Biochemist: The target is a DUF952 domain-containing protein from Myxococcales.

Target sequence: MIYKICSVEDWLACQRDGRLPWSADDRRDAFIHLSAPHQLRGTVAKHFLGRDELMLLEVDPERLPQGALRWEVSRGGDRFPHLHADLPREAVVRAQAAPLGPDGVPRLPFGPPESPGELV

Starting minibinder: QSYEDYQAFREEFSKIKTIEDKKKAIKEYVEKNGSLTAFAEALSAVRELGTKVSQELTPFIVDLANKQ

A model of the two together, with the target as the first chain:
């Protein structure tokens, strides 16, 4: 699974219109920015500190338009999933709010296997 | 007359004291108006009341919208 952080408003628009609106960064770069599980904490720390009214979306890459998902090198040398098409509502398999914690960091409601929860 | 309904909701919502009564008002508003636009309107009303109220009620609004 791969992940998108977006505004609650954009998630509501996605449910209404069948596709996620592109963020300003997505439009600037001409693809939708997504995160692999290991990249998600870094994405929050670099881009989303202090932001309220966010969603975490879990995206099934098998439900994306064929050939539109590309794993491209970004600054820092890691490969990030970039979607060169609209993100269809049906590709989103889980969606929950990521409210700010008291420390100003958005709380991920779910995530990679190392997230808090029942002991494994 | 969705504009008039939203303005009436917004005025009454600002006067509600408890989070539980705010949740009830949100639920009634979105059920009456029957559209995903109503959820965006509820979010806007919650946002106007400040960050603390927004942090508590935004997940509730999202959960209601997801059940549509």
């Amino acid at each position: 699974m791969i992940y998108k952080i977006c505004s609650v408003e954009d998630w509501l628009a996605c449910q209404r219109d069948g596709r996620l609106p592109w963020s300003a960064d997505d439009r600037r770069d001409a693809f939708i920015h997504l995160s692999a599980p290991h990249q998600l904490r870094g994405t929050v720390a670099k881009h989303f500190l202090g932001r309220d009214e966010l969603m975490l979306l879990e995206v099934d890459p098998e439900r994306l338009p064929q050939g539109a998902l590309r794993w491209e090198v970004s600054r820092g040398g890691d490969r990030f999933p970039h979607l060169h098409a609209d993100l269809p509502r049906e590709a989103v398999v889980r969606a929950q709010a990521a409210p700010l914690g008291p420390d100003g960091v958005p709380r991920l409601p779910f995530g990679p296997p190392e997230s808090p929860g029942e002991l494994v | 007359q969705s504009y008039e309904d939203y303005q009436a909701f917004r005025e009454e919502f600002s006067k509600i004291k408890t989070i539980e009564d705010k949740k009830k008002a949100i639920k009634e508003y979105v059920e009456k108006n029957g559209s995903l636009t109503a959820f965006a309107e509820a979010l806007s009303a919650v946002r106007e009341l400040g960050t603390k109220v927004s942090q508590e009620l935004t997940p509730f609004i999202v959960d209601l919208a997801n059940k549509q």

Structural biologist: All the structures and outcomes we discuss are computed predictions, plausible but untested by measurement.

Biochemist: How would L to Y at binder position 36 change the interaction with the target?

Structural biologist: It is predicted to strengthen it greatly. The starting design has no reliable placement on the target, whereas Y36, on the binder's third helix, rests against target Q15 and R16. Its broad ring may suit their long polar side chains. This mutant becomes the reference, the design that further swaps build on.

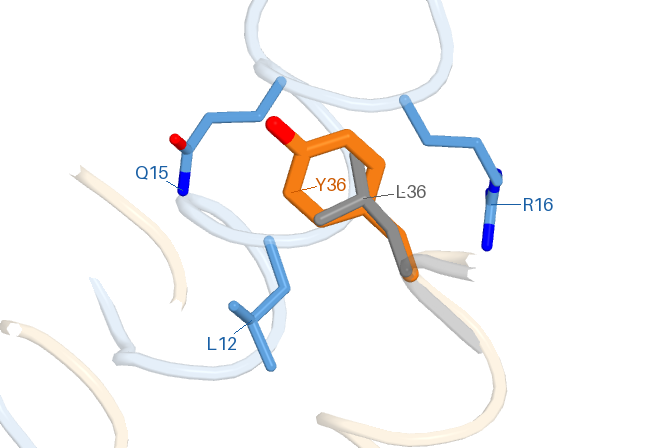
L to Y at binder position 36, with the old side chain gray, the new one orange, and target L12, Q15 and R16 blue. Only one of the repeated predictions is pictured each time, with dashes for its possible hydrogen bonds; the text counts only contacts that most of the models share.

Biochemist: True or false: with Y to L at position 36 and L to M at 43, binding about equals the reference's.

Structural biologist: False; predicted binding is far worse. In the reference, Y36 lies against target Q15 and R16, and L43 against target V8. With both replaced, no clear binding mode emerges.

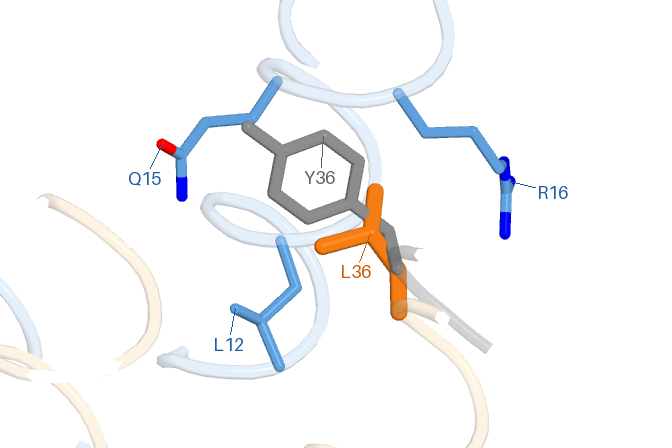
Y to L at binder position 36, with target L12, Q15 and R16.

Biochemist: Compared with the reference, does Y to S at position 36 improve binding?

Structural biologist: No, predicted binding declines sharply. Placement becomes uncertain, perhaps because serine keeps a hydroxyl but lacks the ring that covers target Q15 and R16.

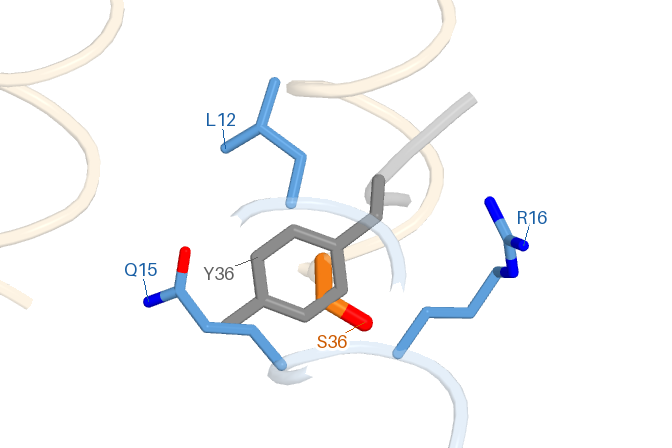
Y to S at binder position 36, with target L12, Q15 and R16.

Biochemist: Were the binder to carry Q to E at position 55, how would it fare?

Structural biologist: Likely far worse than the reference. Binder Q55 only grazes target L100, which hardly explains why the mutant lacks a convincing fit. A negative charge may be unwelcome at a site containing target D52 and E53.

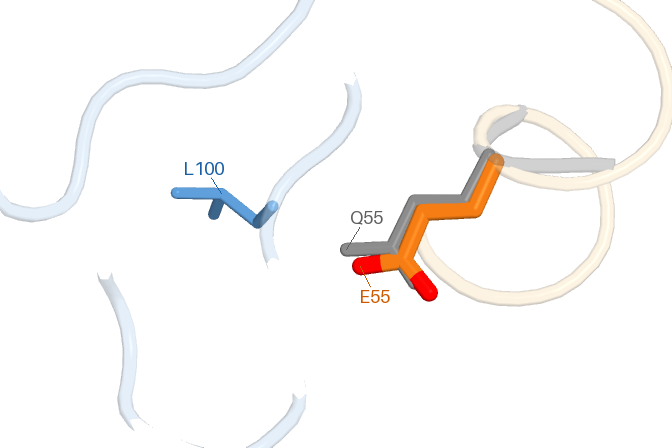
Q to E at binder position 55, overlaid on the reference pose, with target L100.

Biochemist: What do V to S at position 62 and A to P at 65 do to binding?

Structural biologist: They are predicted to weaken it severely. On the binder's fourth helix, V62 nestles against target V8 and M55, while A65 brushes target L12 and Q15. The mutant has no dependable placement. Serine gives up nonpolar surface and proline can disrupt a helix, so either could be responsible.

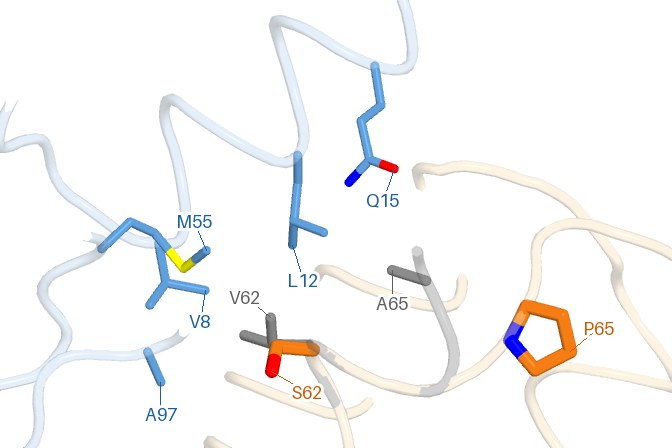
V to S at binder position 62 and A to P at 65, overlaid on the reference pose, with target V8, L12, Q15, M55 and A97.

Biochemist: How would Y to L at position 36 and L to T at 43 change the interaction?

Structural biologist: They would likely weaken it greatly. The ring against target Q15 and R16 goes, a smaller, more polar residue replaces the leucine against target V8, and the binding mode becomes unclear.

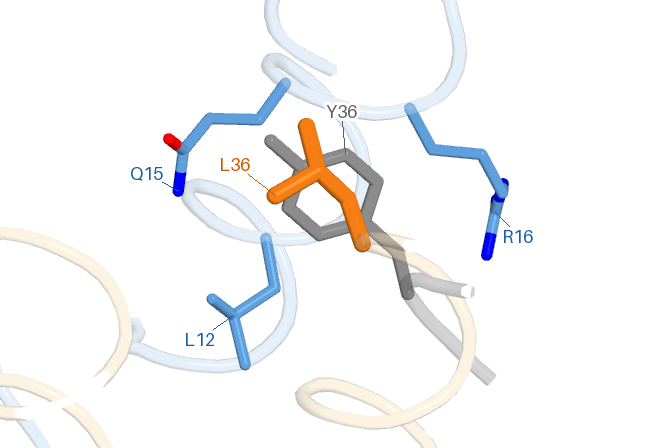
Y to L at binder position 36, with target L12, Q15 and R16.

Biochemist: True or false: Y to A at position 36 with T to R at 51 leaves binding about the same.

Structural biologist: False; modelled binding is much worse. Alanine presumably cannot cover target Q15 and R16, and bulky arginine replaces a threonine that just reaches target D52. Without a reliable fit, I can't separate their effects.

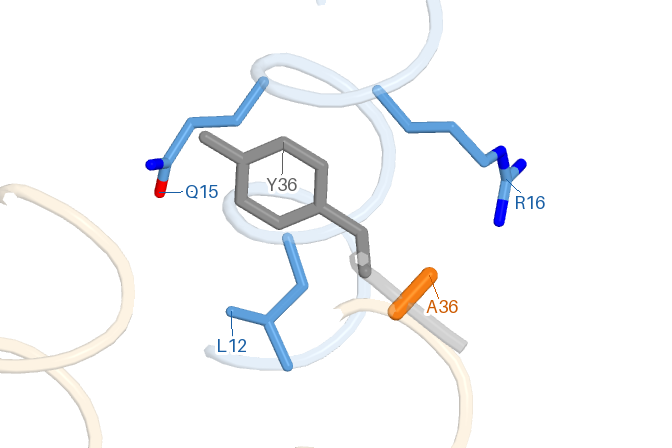
Y to A at binder position 36, with target L12, Q15 and R16.

Biochemist: Does L to I at position 43 with Q to K at 55 improve on the reference?

Structural biologist: No, predicted binding falls steeply. One swap changes the branching against target V8, and the other adds charge beside target L100. Either might explain why the binder's placement is now uncertain.

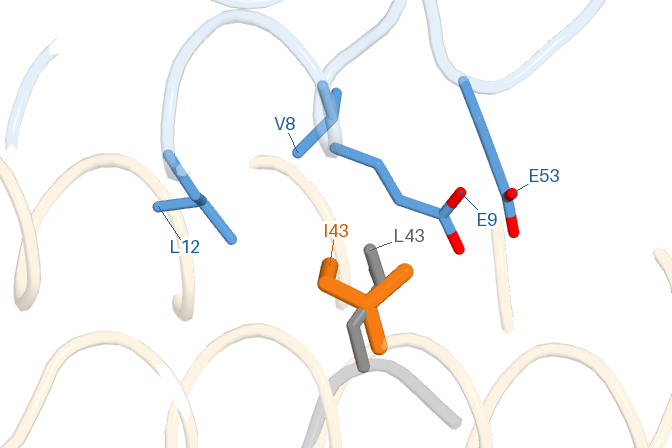
L to I at binder position 43, with target V8, E9, L12 and E53.

Biochemist: Were the binder to carry R to I at position 47 and Q to T at 55, how would it fare?

Structural biologist: Likely far worse. Binder R47 forms salt bridges with target E9 and E53, which isoleucine cannot do, and threonine shortens the side chain near target L100. No clear fit remains. I suspect the lost charge, though it isn't isolated here.

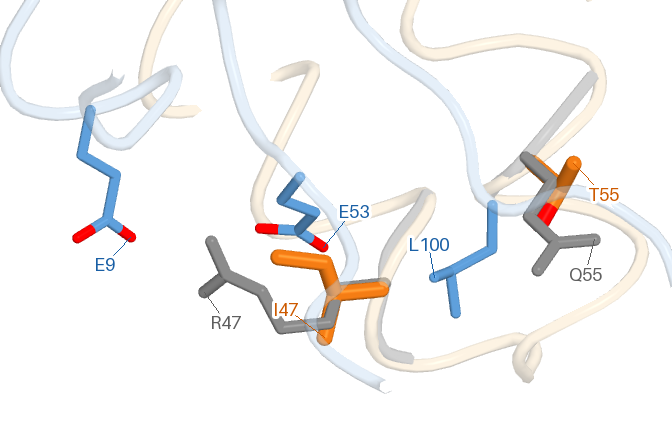
R to I at binder position 47 and Q to T at 55, overlaid on the reference pose, with target E9, E53 and L100.

Biochemist: What do T to D at position 37 and K to D at 52 do to binding?

Structural biologist: They strengthen predicted binding, and both enter the reference. Binder T37 has no lasting target contact, but D37 forms a salt bridge with target R16. Binder position 52 has no steady partner before or after. Binder L43 and R47 also gain packing against target E53. The new bridge is a plausible cause, but the swaps share the credit.

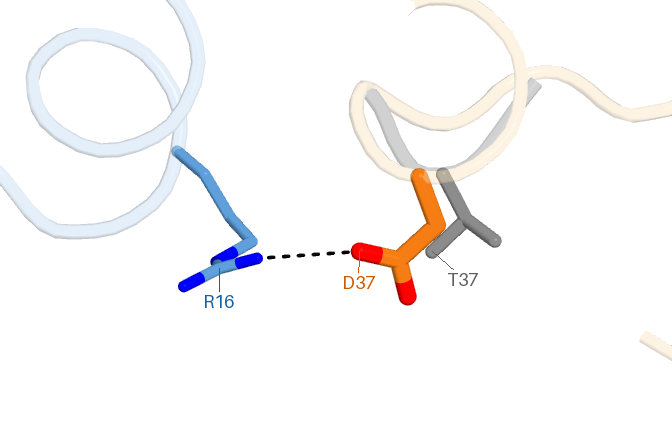
T to D at binder position 37, with target R16.

Biochemist: How would Y to K at position 36 change the interaction?

Structural biologist: It is expected to weaken it greatly. A flexible, positive side chain replaces the ring against target Q15 and R16, leaving no trustworthy placement. Repulsion from that arginine may compound the lost packing.

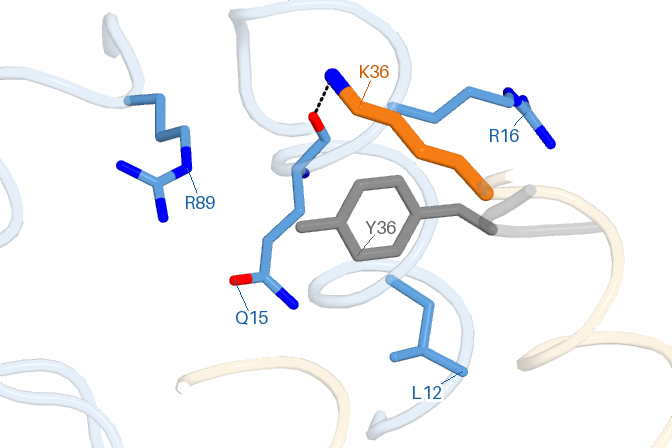
Y to K at binder position 36, with target L12, Q15, R16 and R89.

Biochemist: True or false: the mutant with Q to R at position 55 and A to S at 65 roughly matches the reference.

Structural biologist: True, predicted binding is about equal. Binder R55 keeps the packing against target L100 and adds a salt bridge to target D52. Binder S65 hydrogen bonds to target Q15, which alanine only skims. Extra polar contacts may not repay the cost of shedding water. Neither swap is kept.

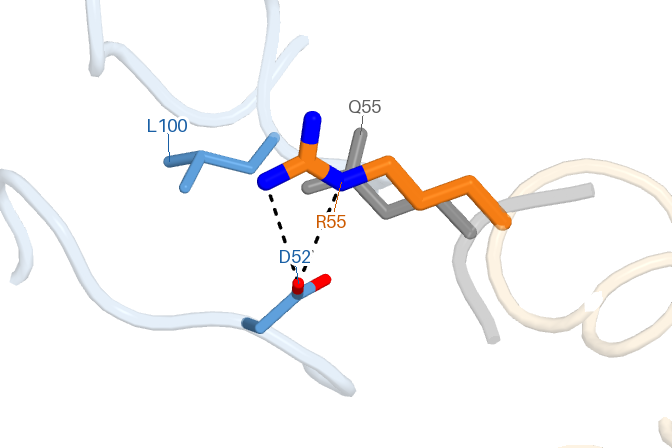
Q to R at binder position 55, with target D52 and L100.

Biochemist: Against the reference, does Y to L at position 36 with R to H at 47 improve binding?

Structural biologist: No, computed binding drops sharply. The ring against target Q15 and R16 is gone, and histidine, shorter and mostly neutral, is probably a poor substitute in the salt bridge to target E53. Where the mutant sits is unclear.

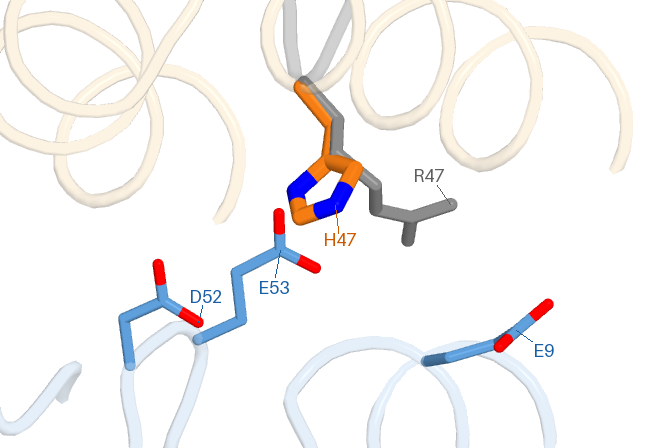
R to H at binder position 47, overlaid on the reference pose, with target E9, D52 and E53.

Biochemist: Were the binder to carry Y to E at position 36, how would it fare?

Structural biologist: Likely far worse. Glutamate could in principle pair with target R16, yet no convincing complex emerges. Since both charges fare badly here, tyrosine's packing across target Q15 and R16 seems to be what matters.

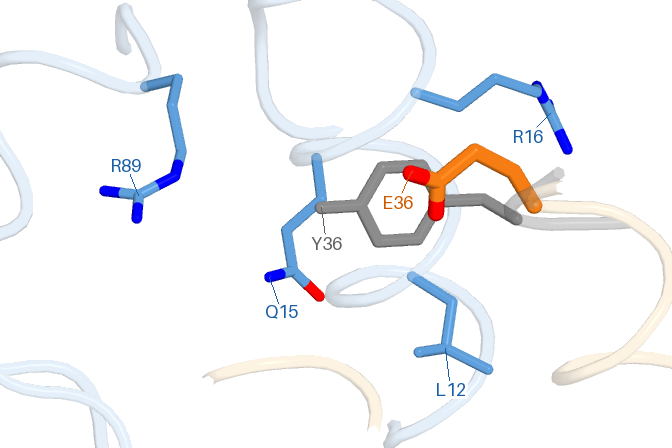
Y to E at binder position 36, with target L12, Q15, R16 and R89.

Biochemist: What do Y to L at position 36 and L to I at 43 do to binding?

Structural biologist: They greatly weaken predicted binding. Here binder L36 still lies against target Q15 and R16, while I43 keeps target V8 but loses target E53. Those modest changes don't fully explain so large a drop.

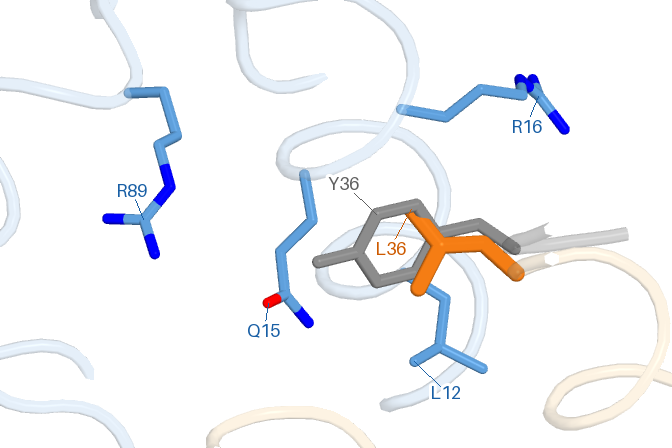
Y to L at binder position 36, with target L12, Q15, R16 and R89.

Biochemist: How would D to P at position 37 and P to D at 59 change the interaction?

Structural biologist: They would likely weaken it severely. Proline cannot keep the salt bridge to target R16, and aspartate puts a charge where binder P59 meets nonpolar target A97. Either could account for the lack of a reliable fit.

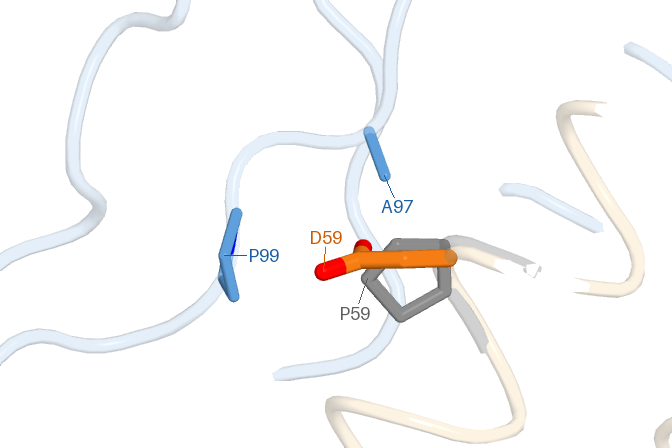
P to D at binder position 59, overlaid on the reference pose, with target A97 and P99.

Biochemist: True or false: V to Q at position 53 with A to S at 65 binds about as well as the reference.

Structural biologist: False; it is predicted to bind better, and becomes the reference. Binder S65 trades alanine's glancing contact with target L12 and Q15 for a hydrogen bond to Q15. Binder position 53 has no stable target contact either way. The same serine brings no net gain alongside binder R55, so contacts alone don't explain the improvement.

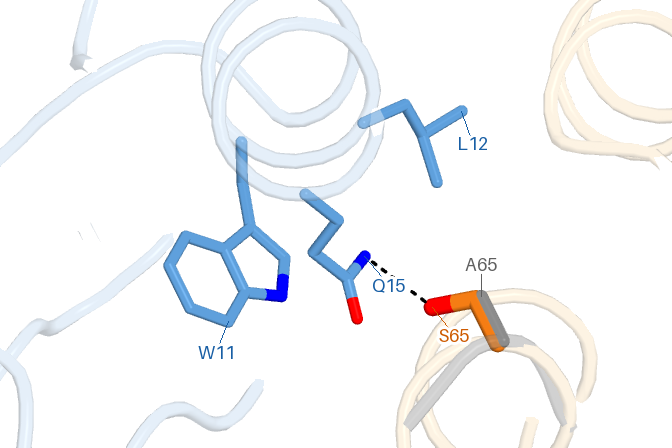
A to S at binder position 65, with target W11, L12 and Q15.

Biochemist: Compared with that reference, does R to Q at position 47 improve binding?

Structural biologist: No, predicted binding declines. Glutamine still leans on target E53 but loses the salt bridges to target E9 and E53, which suggests that the positive charge matters. Arginine stays.

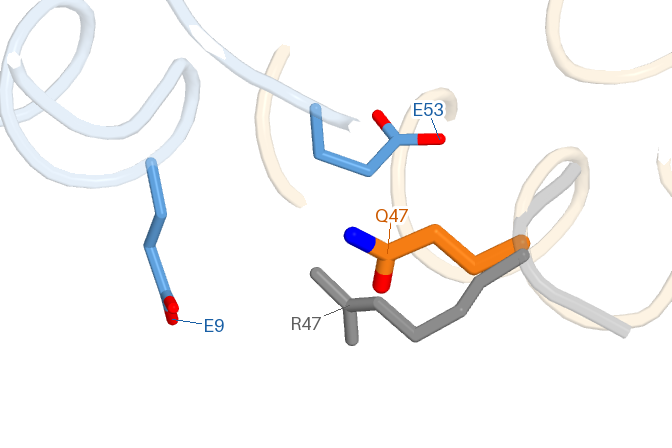
R to Q at binder position 47, with target E9 and E53.

Biochemist: Which design comes out best overall?

Structural biologist: The one carrying Y36, D37, D52, Q53 and S65. It has a confidently modelled interface and is predicted to bind far better than the start.

Its sequence: QSYEDYQAFREEFSKIKTIEDKKKAIKEYVEKNGSYDAFAEALSAVRELGTDQSQELTPFIVDLSNKQ

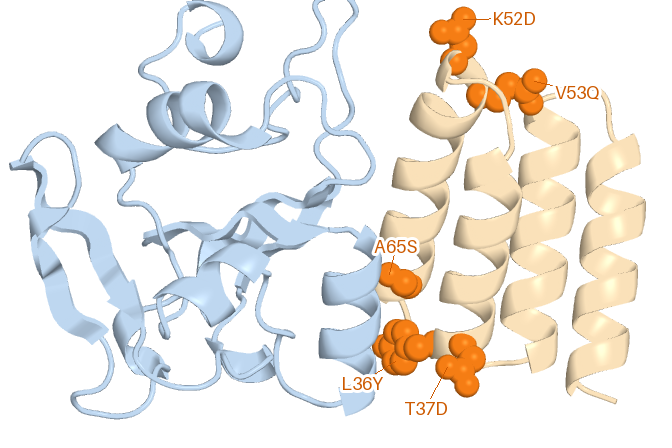
The final complex, with the target pale blue, the binder pale orange, and side chains changed from the start as orange spheres.

Biochemist: What does this target want from a binder?

Structural biologist: On the binder's third helix, the predictions favor tyrosine at 36 against target Q15 and R16, an acid at 37 for target R16, and arginine at 47 for target E9 and E53. Between them, nonpolar F39 meets target L12, and L43 meets target V8 and E9.

On the fourth helix, they favor nonpolar P59 against target A97 and P99, and V62 against target V8, M55 and A97. Neutral polar residues supply hydrogen bonds: Q55 to the backbone of target L100, S65 to target Q15, and N66 to target W11 and the backbone of target A95. Binder F39 and N66 are never swapped, and several other positions change only in pairs, so those preferences are less certain.

The predictions argue most directly against small or charged residues at binder position 36, glutamate at 55, and removing the charge at 47. The paired swaps also suggest leaving binder L43, P59 and V62 alone and keeping proline out of positions 37 and 65.